User: The target is a winged helix-turn-helix DNA-binding protein from Streptosporangiaceae, possibly a single domain. How does this 86-residue minibinder sit on it?

Target: MTSDGDHPGRHSWTFLSNHAHVLACLDRDPDATMREVAAQVGITLRGVQAIVADLAREGYVHVERQGRRNHYTVLRDRPLRHPLERHASVGGLLGALRPEQAAHRADVG

Starting binder: HMSEEEIRENARGFIFGDIEEMIEELKEMGAKGKEELRREYVKLMAPFLEMRQSPEFIRKVKELIALAFEGRLEEAERILEELMAE

Here is the predicted structure of the unmutated complex.
Amino acid sequence: MTSDGDHPGRHSWTFLSNHAHVLACLDRDPDATMREVAAQVGITLRGVQAIVADLAREGYVHVERQGRRNHYTVLRDRPLRHPLERHASVGGLLGALRPEQAAHRADVG
Amino acid sequence: HMSEEEIRENARGFIFGDIEEMIEELKEMGAKGKEELRREYVKLMAPFLEMRQSPEFIRKVKELIALAFEGRLEEAERILEELMAE
């Protein structure tokens, strides 16, 4: 039995690192709290906070304070880090992960 | 393409978010584990404190952390409000 909905990345392995998962969460919901992101990714709160610090330090995520909540901006023009991936942008990766890719299935028929 | 002020304000957003989660965790904890939690939050915030923050701001964040881990959460929250109002 899988751990449905709570920790999507806990089972065996996934194609993407949790850094990519956090980016996807913040790109989809710029106003998410770190607790909400942790629940979606399936890791601890401090795990998400550490990933966000990595992403911020490397220039992949910025934040603007809006009252008592942070508003995140994912820097989609930045290239991916690994040499095998460096020709692709963050935006290209995240675009492949969004449900909007389902719109292309209308052409497959 | 961030100015120095934008770098400072961006880093403060991460610092304030981490402080808010730290305080919430402390409200939920019992007595055990506080030393490790304090070290983890200091480590998380350190890079942002190095991003164009004044010595006074850094001192107040450190004071806030100390008060929070002494159980003086209302005083810690008051300092947070002061820092956010700056």

Reply: Mainly through helices 1 and 2. Binder F14 rests among target V52, A56, H62, V63 and Y72, while binder N10 hydrogen-bonds to the backbone of a target strand. Binder E21 and E28 form salt bridges with target R35, E25 and E40 with target R46, and E20 with target R65. All structures and binding effects here are computed rather than measured, and may be mistaken.

User: What does G13M+G17N do in helix 1?

Reply: Predicted affinity falls sharply. The backbone of binder G13 hydrogen-bonds to target N70, and G17 grazes target R65 and N70. The variant cannot be placed reliably, so neither substitution can be singled out. The starting design remains the parent, the best design so far.

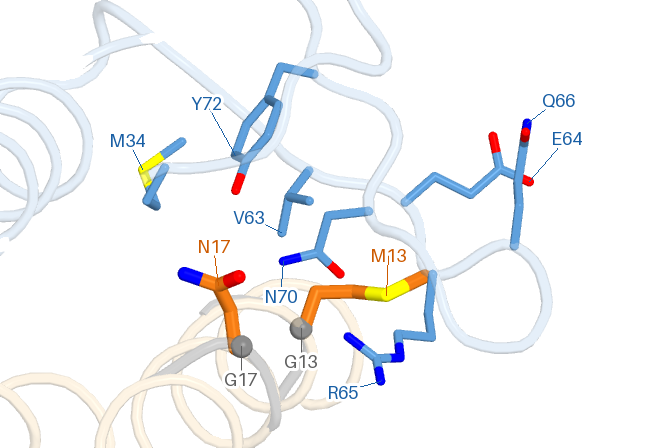
G13M+G17N overlaid on the parent's pose, with old side chains gray, new ones orange, and target residues including R65 and N70 blue. These views use one predicted model apiece and draw its polar contacts as dashes; the text follows the consensus of the predictions, so the two can differ.

User: And Y41D+P47W in helix 2?

Reply: The calculation strongly disfavors it. Binder Y41 leans on and hydrogen-bonds to target Q49, while P47 skims target R57. No dependable pose emerges. Aspartate may lack the tyrosine's reach, though tryptophan could also contribute.

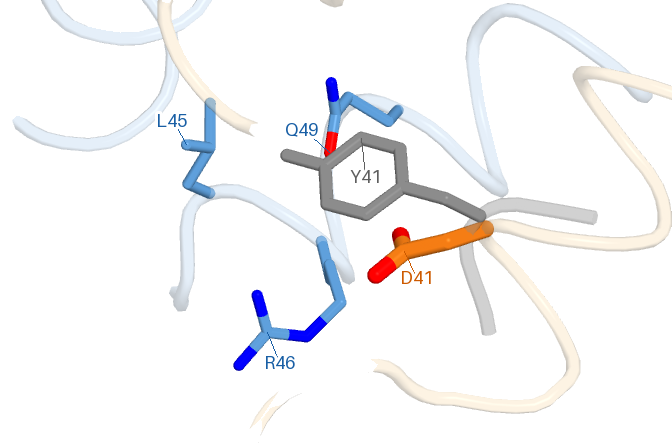
Y41D on the parent's pose, near target L45, R46 and Q49.

User: What about E21K alone?

Reply: Predicted affinity decreases greatly. In helix 1, binder E21 pairs with target R35 and lies against target L45. The variant's position is uncertain, but lysine probably turns attraction to that arginine into repulsion.

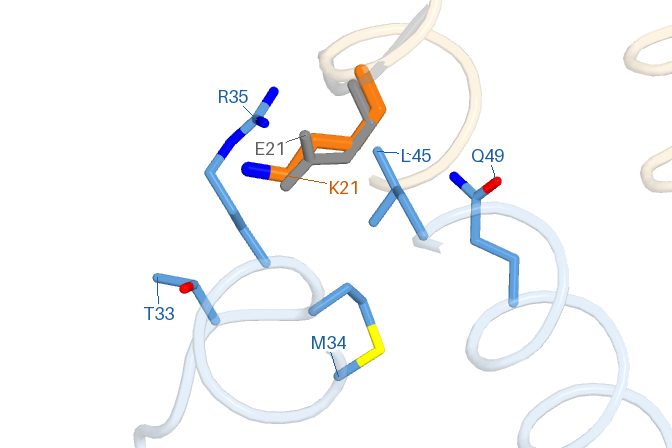
E21K beside target R35 and L45.

User: How does E28Y+P47W fare?

Reply: It is heavily disfavored by the calculation, with no trustworthy placement. Tyrosine cannot reproduce binder E28's salt bridge to target R35. P47W now features in two poor trials, but never alone, so its role stays unresolved.

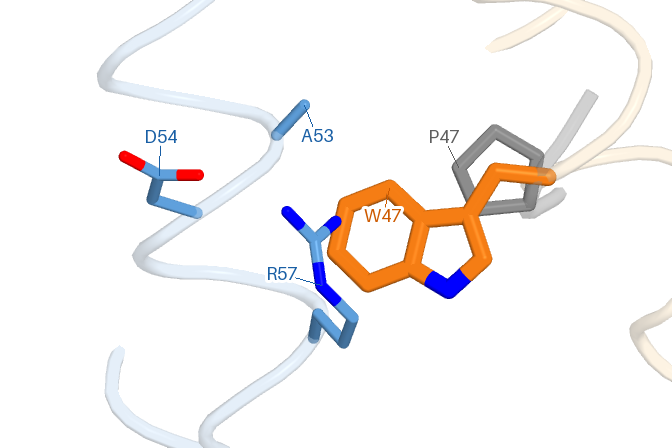
P47W on the parent's pose, near target A53, D54 and R57.

User: And F14V+M84W?

Reply: Predicted affinity falls. Binder V14 only brushes target A56 and V63, suggesting that it underfills the hydrophobic patch. In helix 4, W84 keeps methionine's contact with target R68 and adds packing and a backbone hydrogen bond to target R65, which loses its bridge to binder E20. Either substitution could be responsible.

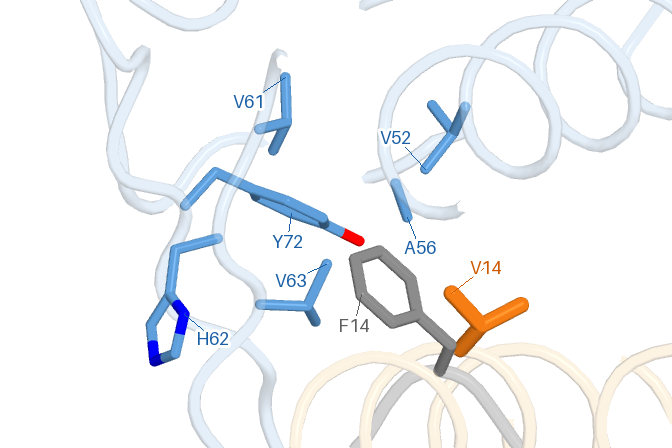
F14V among target V52, A56, V63 and Y72.

User: What does F14L do?

Reply: Predicted affinity is about unchanged, so the parent stays. Of the ring's target partners, leucine keeps only V63, and binder E81 loses its bridge to target R68. Binder N10 gains packing against target V63, but the contacts do not fully explain this tolerance.

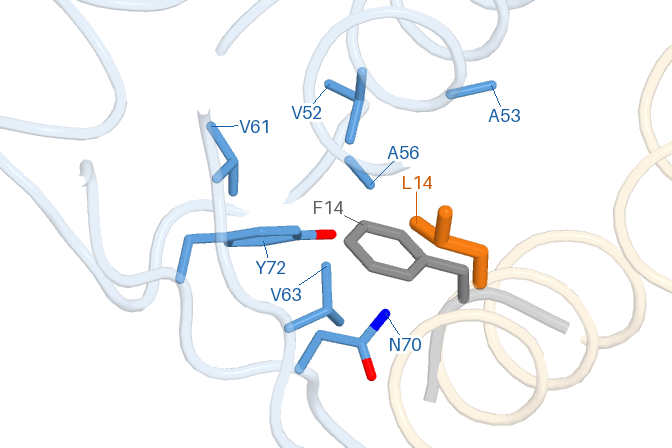
F14L near target V52, A56 and V63.

User: And F48L in helix 2?

Reply: Predicted affinity rises, making this the new parent. Leucine keeps target A53 but releases A56. Binder N10 gains a hydrogen bond to target V61's backbone, and binder E20 and M51 reach target R68 and R57, respectively. The smaller side chain may let the binder settle differently, although G13's bond to target N70 disappears.

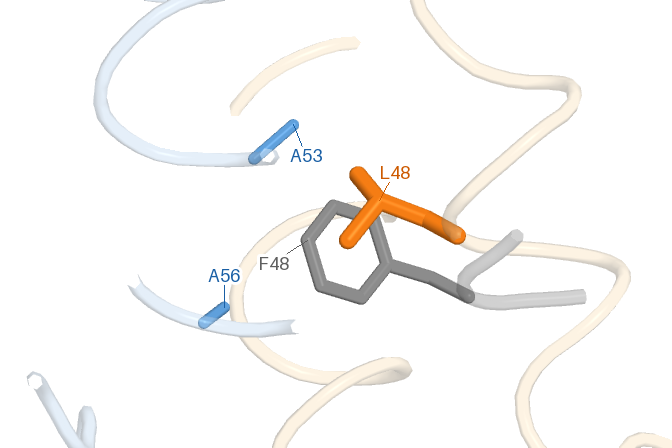
F48L beside target A53 and A56.

User: What comes of N10F+G13I?

Reply: Predicted affinity falls steeply, and the pose is unresolved. Binder G13 has only glancing contacts, whereas N10 hydrogen-bonds to the target backbone at V61 and V63. Phenylalanine's side chain cannot do that, a plausible cause that this trial does not isolate.

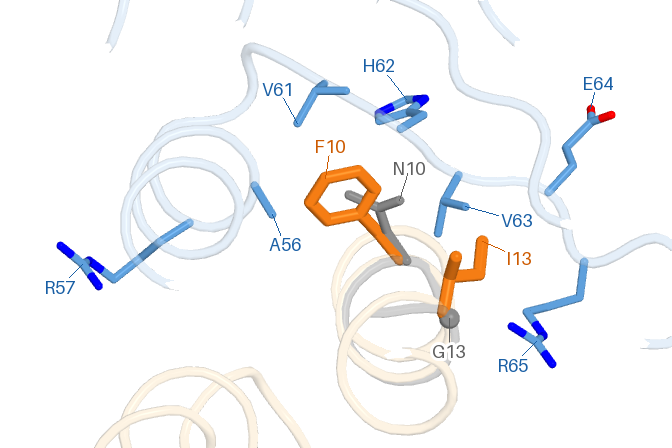
N10F+G13I on the parent's pose, along target V61 to R65.

User: How about F14M?

Reply: Predicted affinity holds roughly level, and the parent stays. Methionine retains target V52 and V63 from the ring's broader patch. New contacts from binder N10 to target A56 and binder M2 to target G59 may compensate.

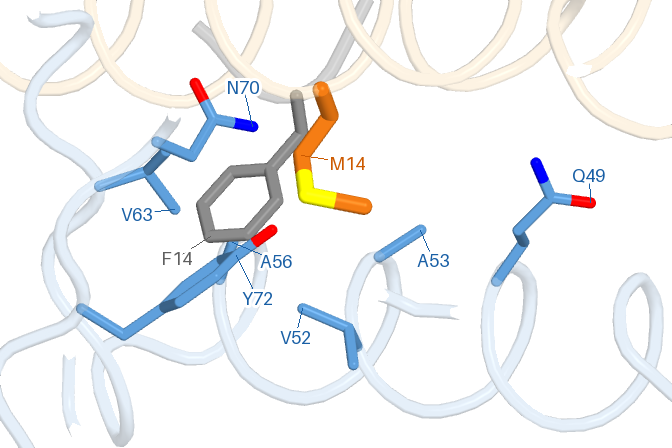
F14M among target V52, A56, V63 and Y72.

User: And D18S+E20Q in helix 1?

Reply: Predicted affinity decreases. Serine loses binder D18's hydrogen bond to target Q49, and glutamine trades E20's salt bridges with target R65 and R68 for a hydrogen bond to R65. Binder F14 also slips from part of its patch. Both shorter reach and lost charge may matter.

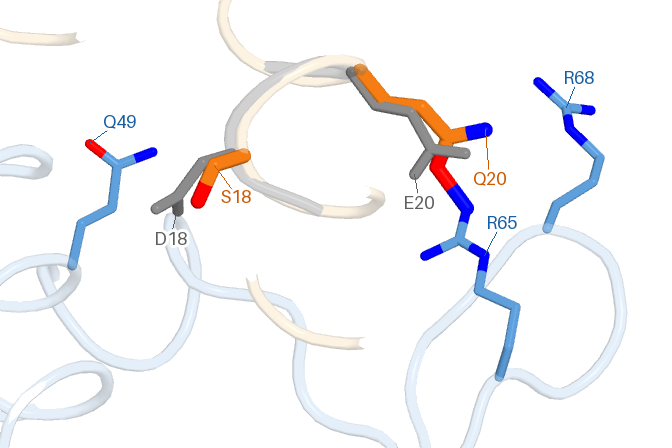
D18S+E20Q with target Q49, R65 and R68.

User: What does E25R+E40D give?

Reply: The pair is strongly disfavored by the calculation and has no reliable pose. Both binder glutamates engage target R46, from helices 1 and 2. Arginine probably repels it, and the shorter aspartate may reach it poorly.

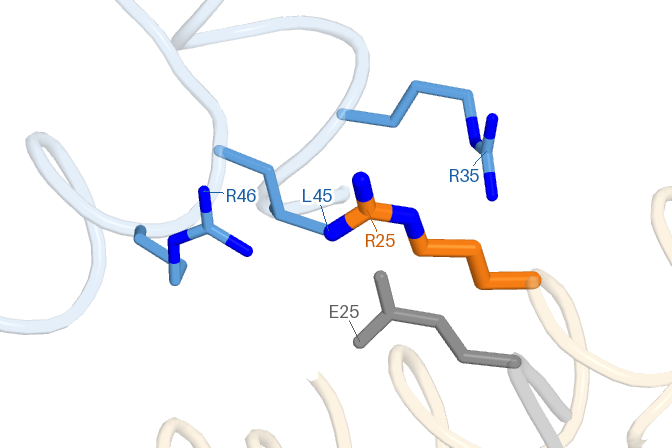
E25R near target R35, L45 and R46.

User: And E21A+E40G?

Reply: Predicted affinity falls a long way. The salt bridges from binder E21 to target R35 and binder E40 to target R46 vanish. Alanine merely grazes target L45 and Q49, and glycine makes no lasting contact. Removing these acids together appears costly even without reversing charge, and glycine may also loosen helix 2.

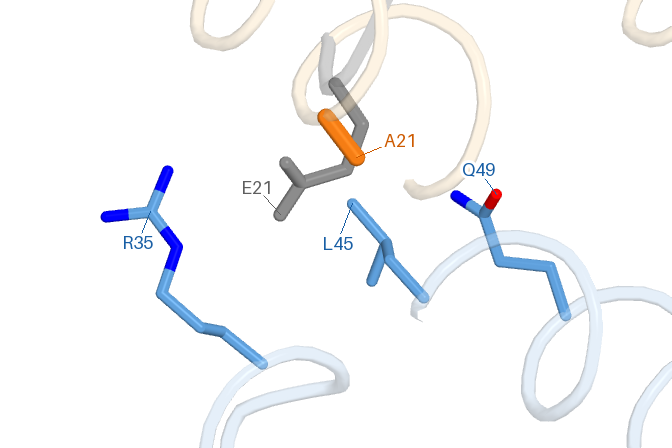
E21A beside target R35, L45 and Q49.

User: What about E25R+Y41L?

Reply: Predicted affinity decreases sharply, with no settled placement. In the parent, binder E25 and Y41 both meet target R46, by charge and by packing. Repulsion is again plausible, but cannot be separated from losing the ring.

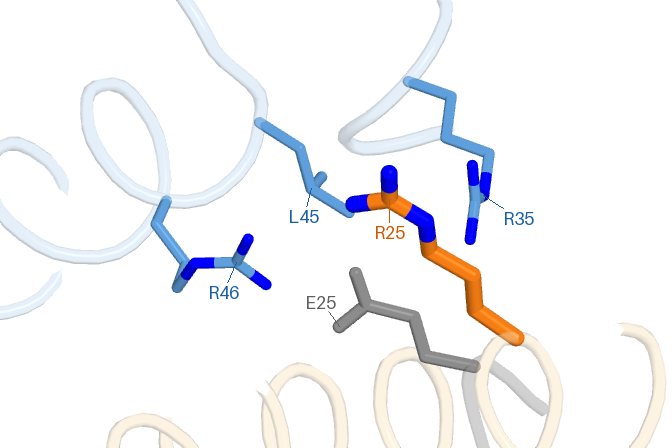
E25R on the parent's pose, near target L45 and R46.

User: How does G13I+F14M do?

Reply: It is favored by the calculation and becomes the parent. Where glycine hardly reaches, binder I13 lies along target V63, E64 and R65, and its backbone bonds to target N70. Binder M14 covers target V52, A53, A56 and V63, giving up the ring's contacts with V61, H62 and Y72. Since F14M alone is neutral, isoleucine's packing probably supplies the gain, at least alongside methionine. That also casts suspicion on N10F in the earlier pairing.

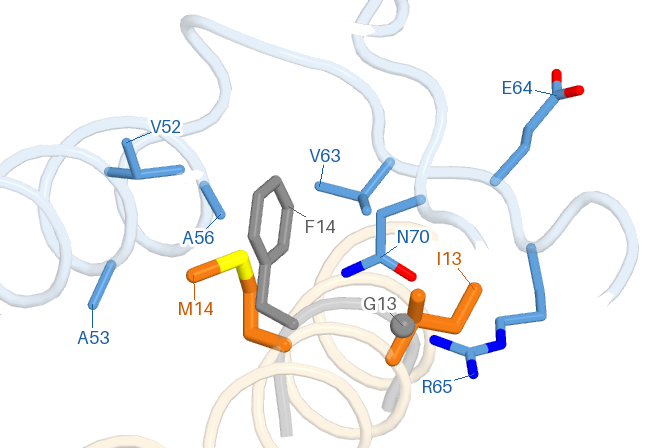
G13I+F14M with target V52, A56, V63, E64 and R65.

User: And N10M?

Reply: Predicted affinity falls greatly. Methionine touches target A56, H62 and V63 but loses asparagine's hydrogen bonds to the target backbone at A56, V61 and V63. Binder M2 and I7 lose contacts too. Hydrophobic packing apparently cannot replace a polar partner for this backbone.

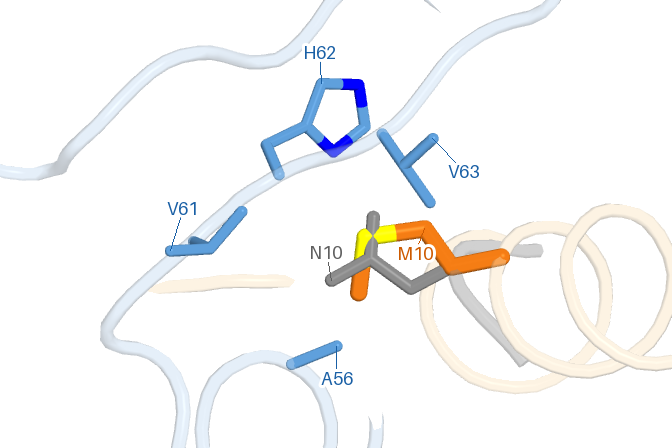
N10M beside target A56, V61, H62 and V63.

User: What happens with E20D+L80K?

Reply: Predicted affinity increases, and both substitutions carry forward. Binder D20 keeps glutamate's bridge to target R65. In helix 4, L80 has no persistent target contact, while K80 puts a positive charge near that same arginine, normally a drawback. These contacts do not explain the gain.

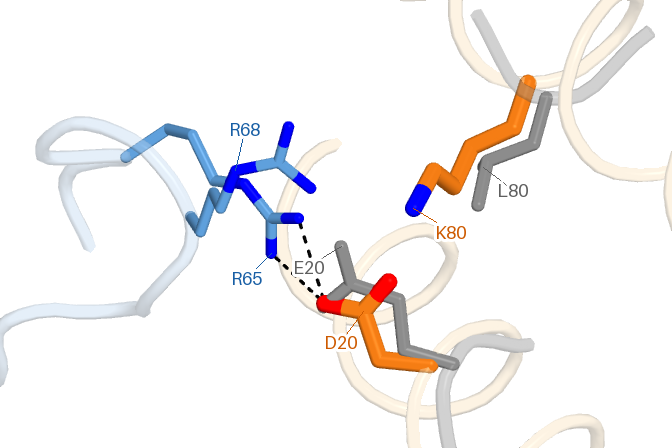
E20D+L80K near target R65 and R68.

User: And M14N+Y41F?

Reply: The calculation strongly disfavors it and finds no dependable pose. Asparagine brings a polar group to binder M14's hydrophobic site, while phenylalanine lacks the hydroxyl available for Y41's hydrogen bonds to target R46 and Q49. Either could account for the loss.

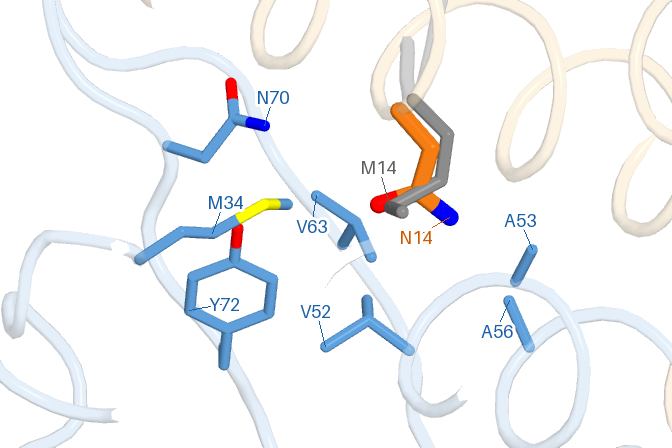
M14N among target V52, A53, A56 and V63.

User: Which design is best overall?

Reply: The one carrying G13I+F14M+E20D+F48L+L80K. Its predicted affinity is far above the starting design's, and its interface is modelled with confidence.

Final binder: HMSEEEIRENARIMIFGDIDEMIEELKEMGAKGKEELRREYVKLMAPLLEMRQSPEFIRKVKELIALAFEGRLEEAERIKEELMAE

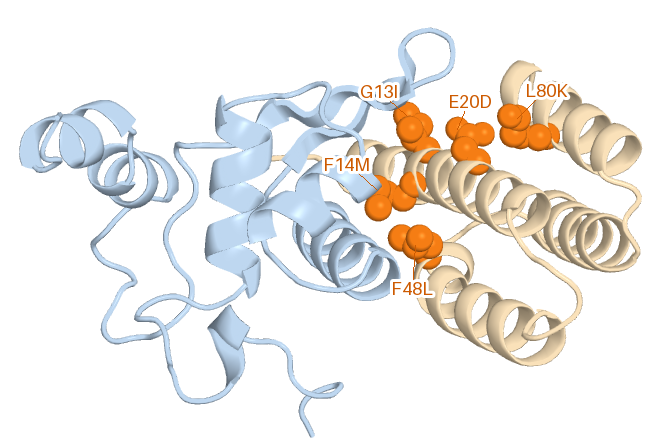
The whole final complex, with the target pale blue, the binder pale orange and substituted side chains as orange spheres.

User: What does this target want from a binder?

Reply: Along the target strand and neighboring hydrophobic patch, the predictions favor asparagine at binder position 10 for hydrogen bonds to the backbone, isoleucine at 13, and a sizeable nonpolar residue at 14. Methionine, leucine and phenylalanine fare similarly there, though only methionine accompanies I13 in a favored design. Leucine is preferred over phenylalanine at 48.

They also favor keeping acids at binder positions 21 and 28 for target R35, 25 and 40 for target R46, and 20 for target R65, with binder D18 and Y41 bonding to target Q49. Of these, only E21 is tested alone, and D20 and K80 are supported only as a pair.

The predictions argue against hydrophobic residues at 10 and positive charge at 21. From paired trials, they more tentatively discourage small or polar residues at 14, arginine at 25, tryptophan at 47, and replacing E40 or Y41.